# Designing a minibinder for a lipoyl-binding domain protein

A binder at this site has to cover greasy side chains while accommodating the charged ones scattered among them. The surface joins strands, loops and a helical stretch, with tyrosine, valine and isoleucine lying close to arginines and acids. Burying a nonpolar patch is usually favorable, but taking water away from a charge is costly unless a partner replaces it.

The target is a lipoyl-binding domain-containing protein from unclassified Spirochaetota, and the sequence used may be just one domain of it: MRLYGESHSWVKMDGKTAVIGISKYYAGMMGKIRYVEYPDVGGKAECGAKLCTIIAQIVPQAKILAPVSGKIVEVNRRLVTFPEILNEDPLGEGWLVKVVPPDYLPHRLRDELAVLMDENAYFAWLAHRDKPSAKGD

The starting design is a 65-residue minibinder: MSILEELFEKHPEFKEFAKKNGYYELFERIVNKLLSDGYDPEEIYYLAERIIWDLIKDAEKKKKQ

The predicted pose of the binder on its target:
């Protein structure tokens, strides 16, 4: 199950590994993606801080914020050569970064996940945000 | 000579594009990041060449609207 942040990143837990990417909405909004600037493998992701930068046709330098904290264990280097995969399959082959949250702080991961939206909540949030004045201001 | 200087020597239009759009620092950052990630210099040259070419084509599409 993917959980979404207000910065349009998603996280999906696969065992102890957090797989991170961007939403279909955000991948579509940026236009053609030309390059993904990754963090260093072995470095640390901090929830709410910049995780990577995407260079795209419409949004030339989009900052992608980490939805959870942990050690960066993998980046999707296929996107360096084939950035169009991110436009075509942002929820699957277009994943960005894998992070392993610290085992010794299990409450931290739980609290970070608890503020994220499931897919239905994310789409409802998107629709409501885009129509702030339509319903009885 | 840096990889970006070699690209600009082969493709003078890349240098002009970088100046016009303020992309010189961006292109330097891309090349340096790929070097630090352990990519081979020839591989970086090819990747950077493609990226800059794509950005030029994107800019040309905007002018033809």
């Amino acid at each position: 199950m993917r959980l979404y942040g207000e910065s349009h990143s998603w996280v999906k837990m696969d065992g102890k590994t957090a797989v991170i990417g961007i939403s279909k909405y955000y991948a579509g909004m940026m236009g053609k993606i030309r390059y993904v600037e990754y963090p260093d493998v072995g470095g640390k992701a901090e929830c709410g801080a910049k995780l990577c930068t995407i260079i795209a046709q419409i949004v030339p330098q989009a900052k992608i914020l980490a939805p959870v904290s942990g050690k960066i264990v993998e980046v999707n280097r296929r996107l360096v050569t084939f950035p169009e995969i991110l436009n075509e399959d942002p929820l699957g082959e277009g994943w960005l970064v894998k992070v392993v949250p610290p085992d010794y702080l299990p409450h931290r991961l739980r609290d970070e996940l608890a503020v994220l939206m499931d897919e239905n909540a994310y789409f409802a949030w998107l629709a409501h945000r885009d129509k702030p004045s339509a319903k009885g201001d | 000579m840096s990889i970006l200087e070699e690209l600009f020597e082969k493709h003078p239009e890349f240098k002009e594009f970088a100046k016009k759009n303020g992309y010189y620092e961006l292109f330097e950052r891309i090349v340096n990041k790929l070097l630090s990630d352990g990519y081979d210099p020839e591989e970086i040259y090819y990747l950077a060449e493609r990226i800059i070419w794509d950005l030029i084509k994107d800019a040309e599409k905007k002018k033809k609207q």

All structures and outcomes here are computed, with binding judged from modelled interfaces rather than measured. Each trial mutates the binder and is compared with the parent sequence, the best design up to that point.

## 1. What does L47I do in helix 4?

L47I is predicted to boost binding. The leucine only grazes the target's V80 and T81, whereas isoleucine settles against V80, probably because branching nearer the backbone suits this nonpolar spot. The binder's K33 and D37 also gain contacts with the target's Y38. I47 joins the parent sequence.

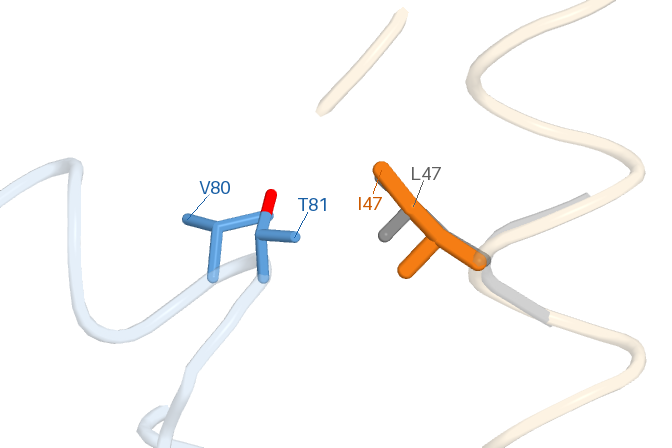
L47I beside the target's V80 and T81, with the old side chain in gray, the new one in orange and target residues in blue. Throughout, dashed lines are the polar contacts of just the one model drawn; the text goes by what most predictions agree on, which may be fewer bonds.

## 2. How do R29E, I47T and K61P fare together?

With R29E, I47T and K61P, predicted affinity falls sharply. In helix 3, R29 forms a salt bridge with the target's E37, and glutamate turns that attraction into a meeting of like charges. Threonine at 47 nearly loses touch with the target's V80. Proline removes a charge near the target's K32 but tends to disrupt helices. Any of these could contribute, and none is kept.

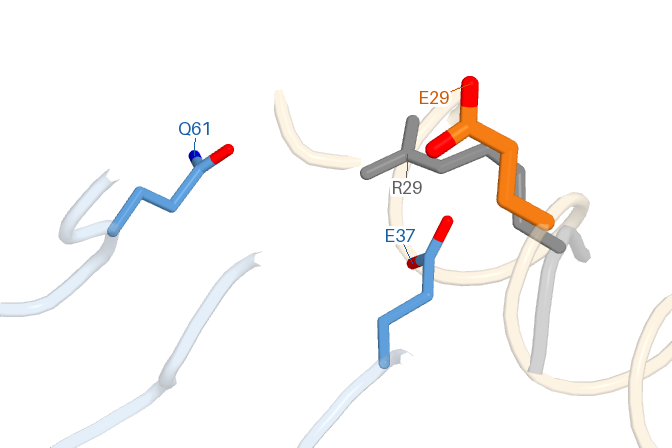
R29E with the target's E37 and Q61.

## 3. What happens with R50L?

R50L ranks far lower than the parent sequence. From helix 4, the arginine hydrogen-bonds to the target's backbone at R34 and V80 and rests against P83. Leucine makes no lasting contact, which suggests that reach and hydrogen-bond donors matter here. R50 stays.

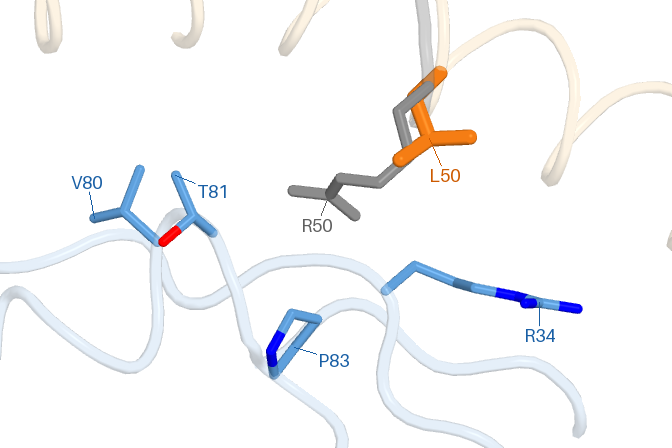
R50L with the target's R34, V80, T81 and P83.

## 4. Does the length of the acid matter in D58E?

D58E is expected to hurt considerably. Like the aspartate in helix 4, glutamate forms a salt bridge with the target's R34 and touches Q57, and it even adds a hydrogen bond to Q57. The contacts do not explain the drop. The parent sequence keeps D58.

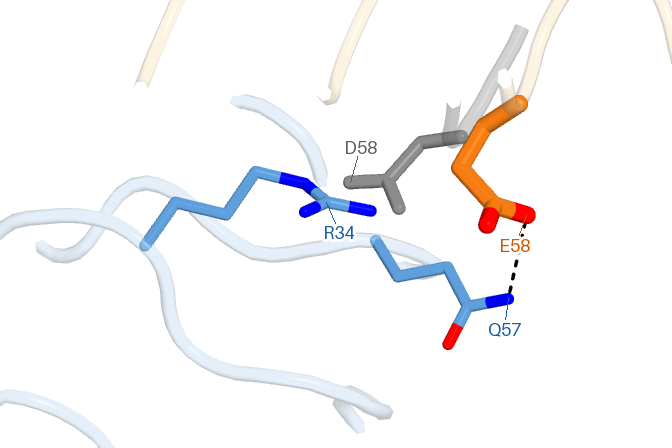
D58E with the target's R34 and Q57.

## 5. What comes of trading charge for grease in D54I?

D54I comes out far behind in the prediction. Both side chains lie against the target's R34 from helix 4, but only aspartate forms a salt bridge with it. The binder's I47 also loses its contact with the target's V80. A branched, wholly nonpolar residue may be a poor neighbor for this arginine, and it is discarded.

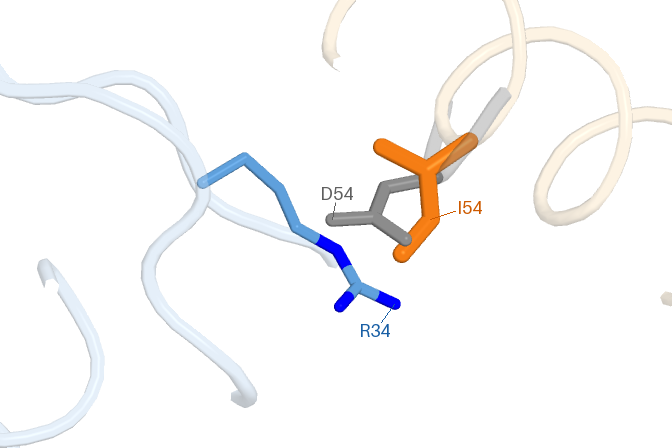
D54I with the target's R34.

## 6. How does helix 4 respond to D54K, L55D and K61E?

Together, D54K, L55D and K61E are predicted to diminish binding greatly. Lysine at 54 gives up the salt bridge to the target's R34 and brings a positive charge near its K32. Aspartate at 55 trades leucine's nonpolar contact with R34 for a salt bridge, while E61 makes no consistent contact. Whichever change is responsible, the new ion pair does not rescue the set, which is dropped.

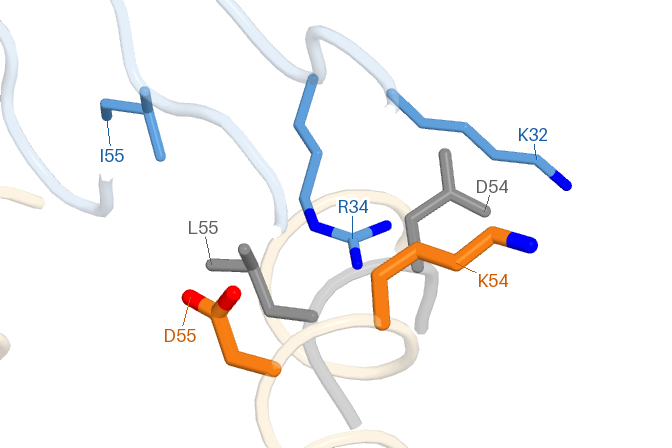
D54K and L55D with the target's K32, R34 and I55.

## 7. What follows from L26P, L34K and R50A?

The combination of L26P, L34K and R50A ranks much lower, and the binder cannot be placed reliably. In the parent sequence, L26 covers the target's I55, and L34 sits at the edge of its Y35, Y38 and V80. Proline could distort helix 3, lysine adds charge by a nonpolar patch, and alanine cannot make R50's hydrogen bonds. These possible causes cannot be separated, and all three mutations are left behind.

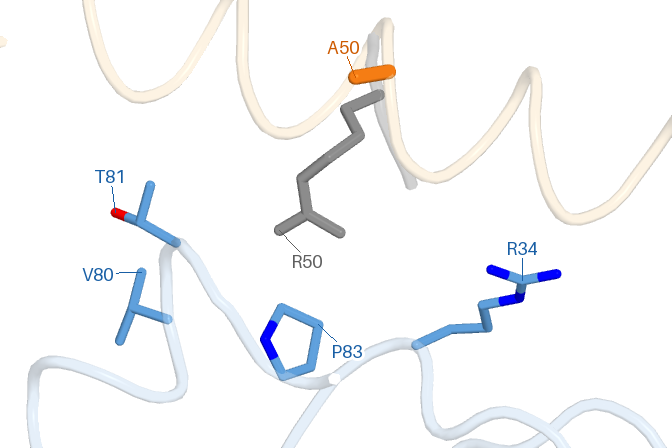
R50A laid onto the earlier design's pose, with the target's R34, V80, T81 and P83.

## 8. Where do L34I, R50F and D58E leave the design?

L34I, R50F and D58E leave it far behind in the prediction, with no trustworthy binding position. Phenylalanine cannot donate R50's hydrogen bonds to the target's backbone, and D58E has already ranked much lower alone. That makes the effect of L34I impossible to read. The parent sequence stands.

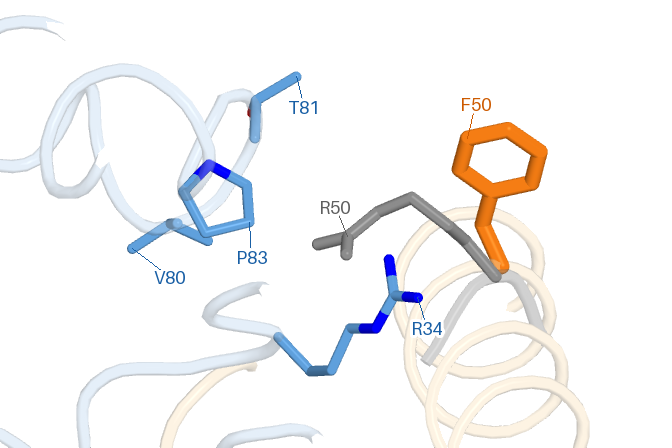
R50F laid onto the earlier design's pose, with the target's R34, V80, T81 and P83.

## 9. What do L26M, K33I and L34W do to helix 3?

Predicted affinity falls steeply with L26M, K33I and L34W, and the docking is again uncertain. Methionine replaces the leucine against the target's I55, isoleucine cannot make K33's salt bridge to the target's D40, and tryptophan may crowd position 34. Without a dependable structure these remain guesses. Nothing carries forward.

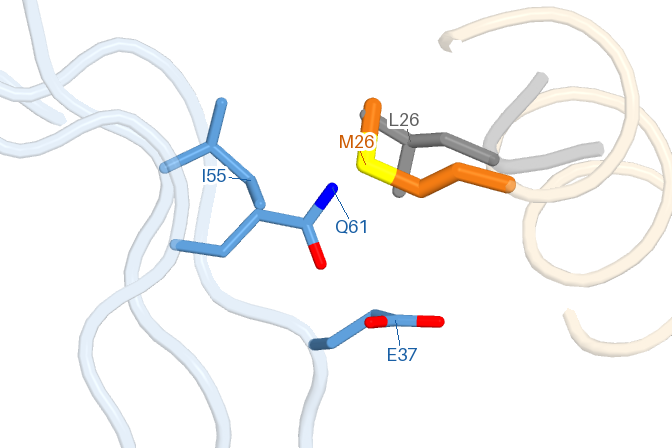
L26M laid onto the earlier design's pose, with the target's E37, I55 and Q61.

## 10. What is the effect of removing charges with D37M, D54N and K62A?

As a group, D37M, D54N and K62A are expected to help. In helix 3, D37 has a salt bridge to the target's R77 and a hydrogen bond to Y38, but also sits near the like-charged D40. Methionine gives up all of these and makes a backbone hydrogen bond with R77, while the binder's Y39 gains contact with that arginine. K62A removes only a glancing contact.

N54 still lies against the target's R34 without a salt bridge, so that bridge is dispensable in this setting. Unlike isoleucine, asparagine keeps aspartate's shape and some polarity, which may be why it is tolerated. No single mutation can be credited, and all three enter the parent sequence.

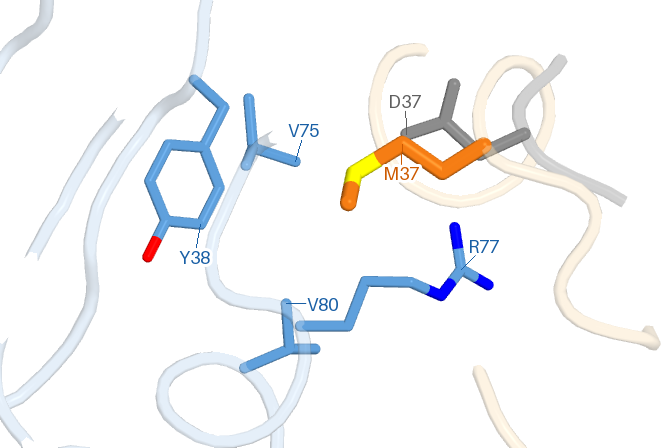
D37M with the target's Y38, V75, R77 and V80.

## 11. How do the smaller side chains of R29Q, I47S and R50G perform?

R29Q, I47S and R50G rank far lower, and the modelled binder shifts to a different position. The original residues engage the target's E37, V80 and P83. Afterwards Q29 has no stable partner, and S47 and G50 merely brush the target around L126, A127 and H128. Losing several anchors at once plausibly lets the binder drift, and the set is not retained.

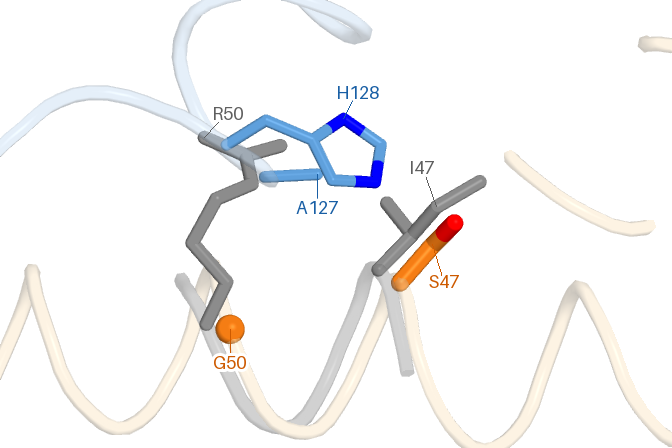
R50G and I47S, with the old binder laid onto the new pose near the target's A127 and H128.

## 12. What changes with Y39M in the loop?

Y39M is predicted to diminish binding. The tyrosine, between helices 3 and 4, lies against the target's R77 and V80, while methionine keeps only V80. The binder's K33 and M37 pick up contacts with the target's Y38 and V80 respectively, but these apparently cannot replace a flat ring against arginine. Y39 remains.

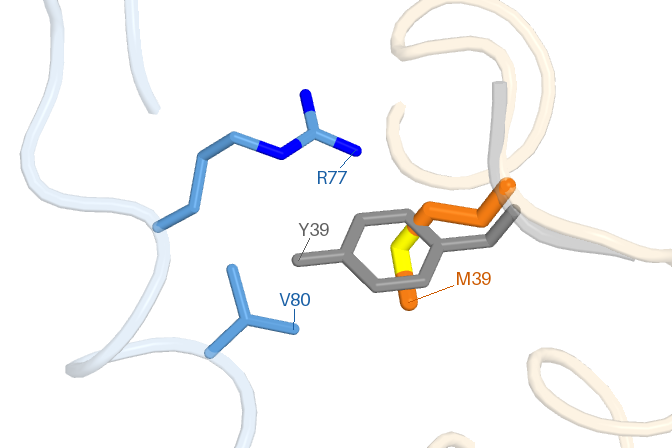
Y39M with the target's R77 and V80.

## 13. What difference does K61V make?

K61V ranks about level with the parent sequence. Lysine and valine alike only skim the target's Q57, so this position near the end of helix 4 seems peripheral. The mutation is not adopted.

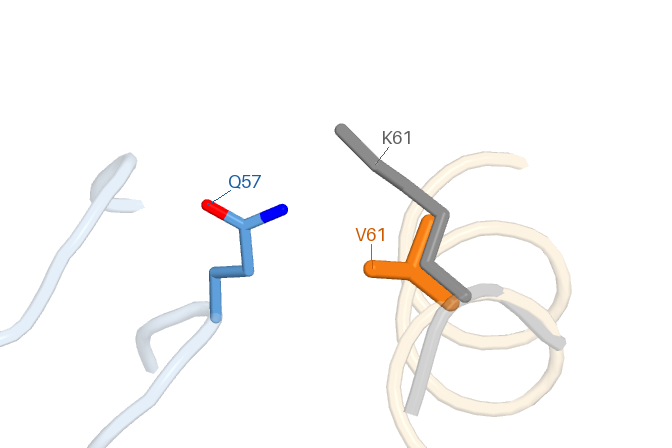
K61V with the target's Q57.

## 14. What happens when M37A trims the side chain?

Predicted affinity falls a long way with M37A. The backbone hydrogen bond with the target's R77 survives, so the contacts offer no clear explanation. Alanine may leave too much empty space near the target's Y38 and V80. M37 is kept.

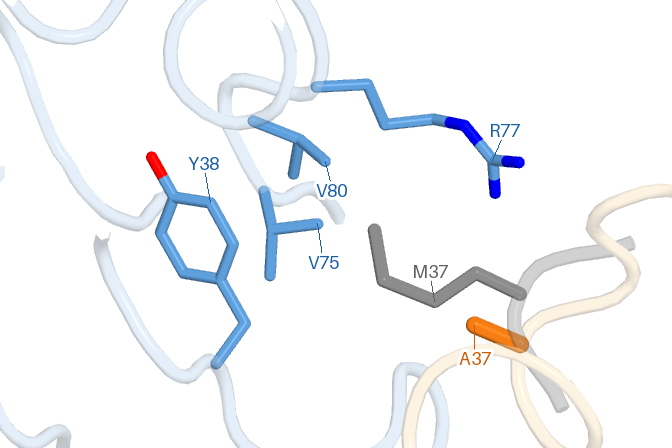
M37A with the target's Y38, V75, R77 and V80.

## 15. How does an acid in the loop, Y39E, compare?

Y39E is expected to hurt badly. Glutamate forms a salt bridge with the target's R77 but abandons V80. Despite some new contacts from helix 3, the binder's I47 also leaves V80, and its L55 leaves the target's R34. As with methionine, the likely lesson is that this position should cover both R77 and V80. Tyrosine stays.

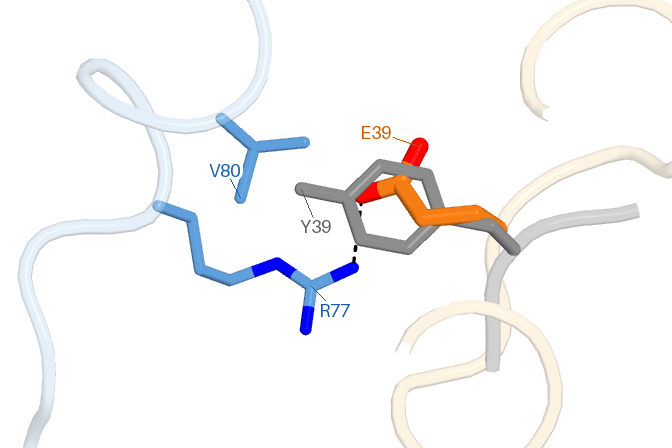
Y39E with the target's R77 and V80.

## 16. What results from L26R, I30V and L34R?

L26R, I30V and L34R come out far behind in the prediction, with no reliable placement on the target. The original helix 3 residues face the target's I55, Y35 and V80. Adding charges to this nonpolar face while shortening the residue against Y35 may spoil the fit, though the blame cannot be divided. The parent sequence is unchanged.

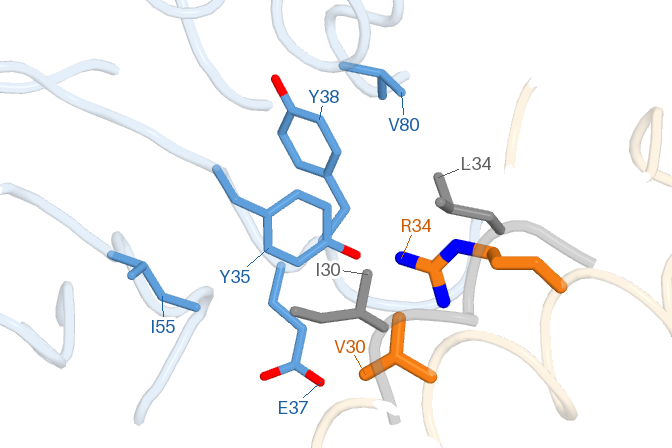
L34R and I30V laid onto the earlier design's pose, with the target's Y35, E37, Y38, I55 and V80.

## 17. How do K33N, I51V and K61E play out?

K33N, I51V and K61E come out ahead in the prediction. Asparagine gives up K33's salt bridge to the target's D40 but keeps the hydrogen bond to the Y38 backbone. It also hydrogen-bonds to Y35 and nestles against Y35 and E37. In helix 4, V51 preserves isoleucine's contact with Y35, while E61 has no regular partner.

Nearby, the binder's R29 gains a hydrogen bond to the target's Q61, L34 closes on Y35, and M37 meets Y38. A snugger fit along helix 3 is a reasonable reading, although no mutation is tested alone. All three are carried forward.

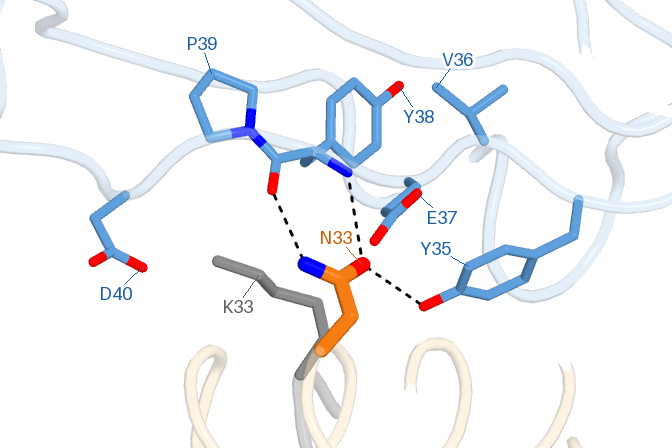
K33N with the target's Y35, V36, E37, Y38, P39 and D40.

## 18. What is the outcome of R29N, Y39W and R50S?

R29N, Y39W and R50S together rank lower. Tryptophan covers the target's R77 and V80 as tyrosine does, and the binder's I47 gains contact with T81. However, N29 loses the salt bridge to the target's E37 and the hydrogen bond to Q61, and S50 loses the hydrogen bond to the V80 backbone. The missing arginines are plausible causes, leaving tryptophan's own effect unknown. The set is not kept.

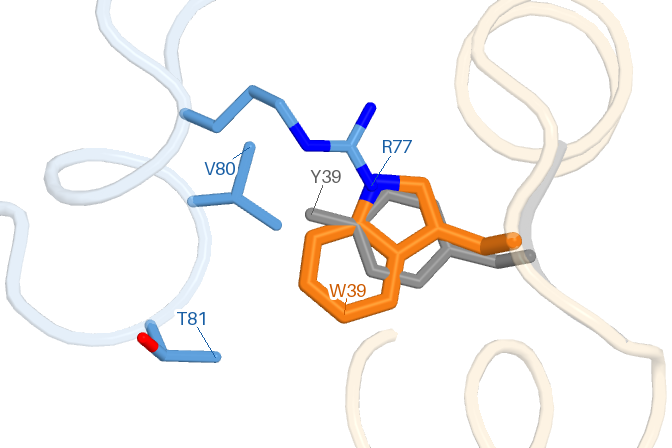
Y39W with the target's R77, V80 and T81.

## The best design

The design from trial 17 ranks highest, far above the start, and its interface is predicted with confidence. It carries K33N, D37M, L47I, I51V, D54N, K61E and K62A.

Its sequence is: MSILEELFEKHPEFKEFAKKNGYYELFERIVNNLLSMGYDPEEIYYIAERVIWNLIKDAEEAKKQ

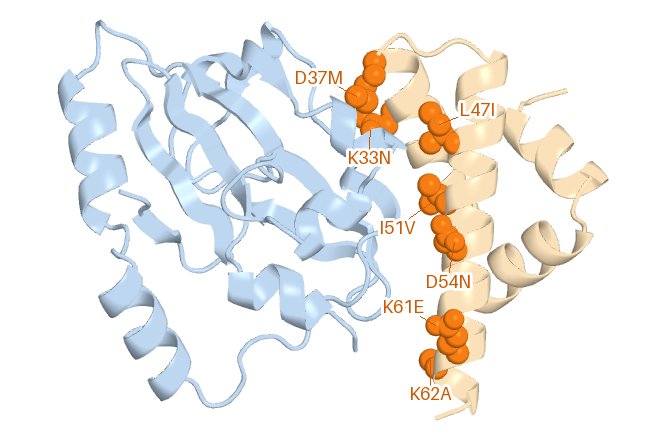
The whole final complex, with the target in pale blue, the binder in pale orange and side chains that differ from the start as orange spheres.

## What this target wants from a binder

The predictions favor nonpolar cover over two patches. The target's Y35 is surrounded by the binder's I30, L34 and V51, with a small polar residue, N33, supplying a hydrogen bond. The target's V80 is met by isoleucine at 47, methionine at 37 and an aromatic ring at 39, the last two also lying against R77. Leucines at 26 and 55 cover the target's I55.

Around these patches, the predictions favor polar groups of the right length. The binder's R50 reaches the target's backbone, R29 pairs with E37, and the short acid D58 pairs with R34. Aspartate or asparagine suits position 54, while 61 appears to have some freedom.

The changes to avoid most clearly are leucine at 50, isoleucine at 54, glutamate at 58, alanine at 37, and methionine or glutamate at 39. Charges at 26 and 34 and prolines within the helices also look risky, though they appear only in combinations. Salt bridges alone are a poor guide here: some designs gain one and rank far lower, while others give one up and rank higher.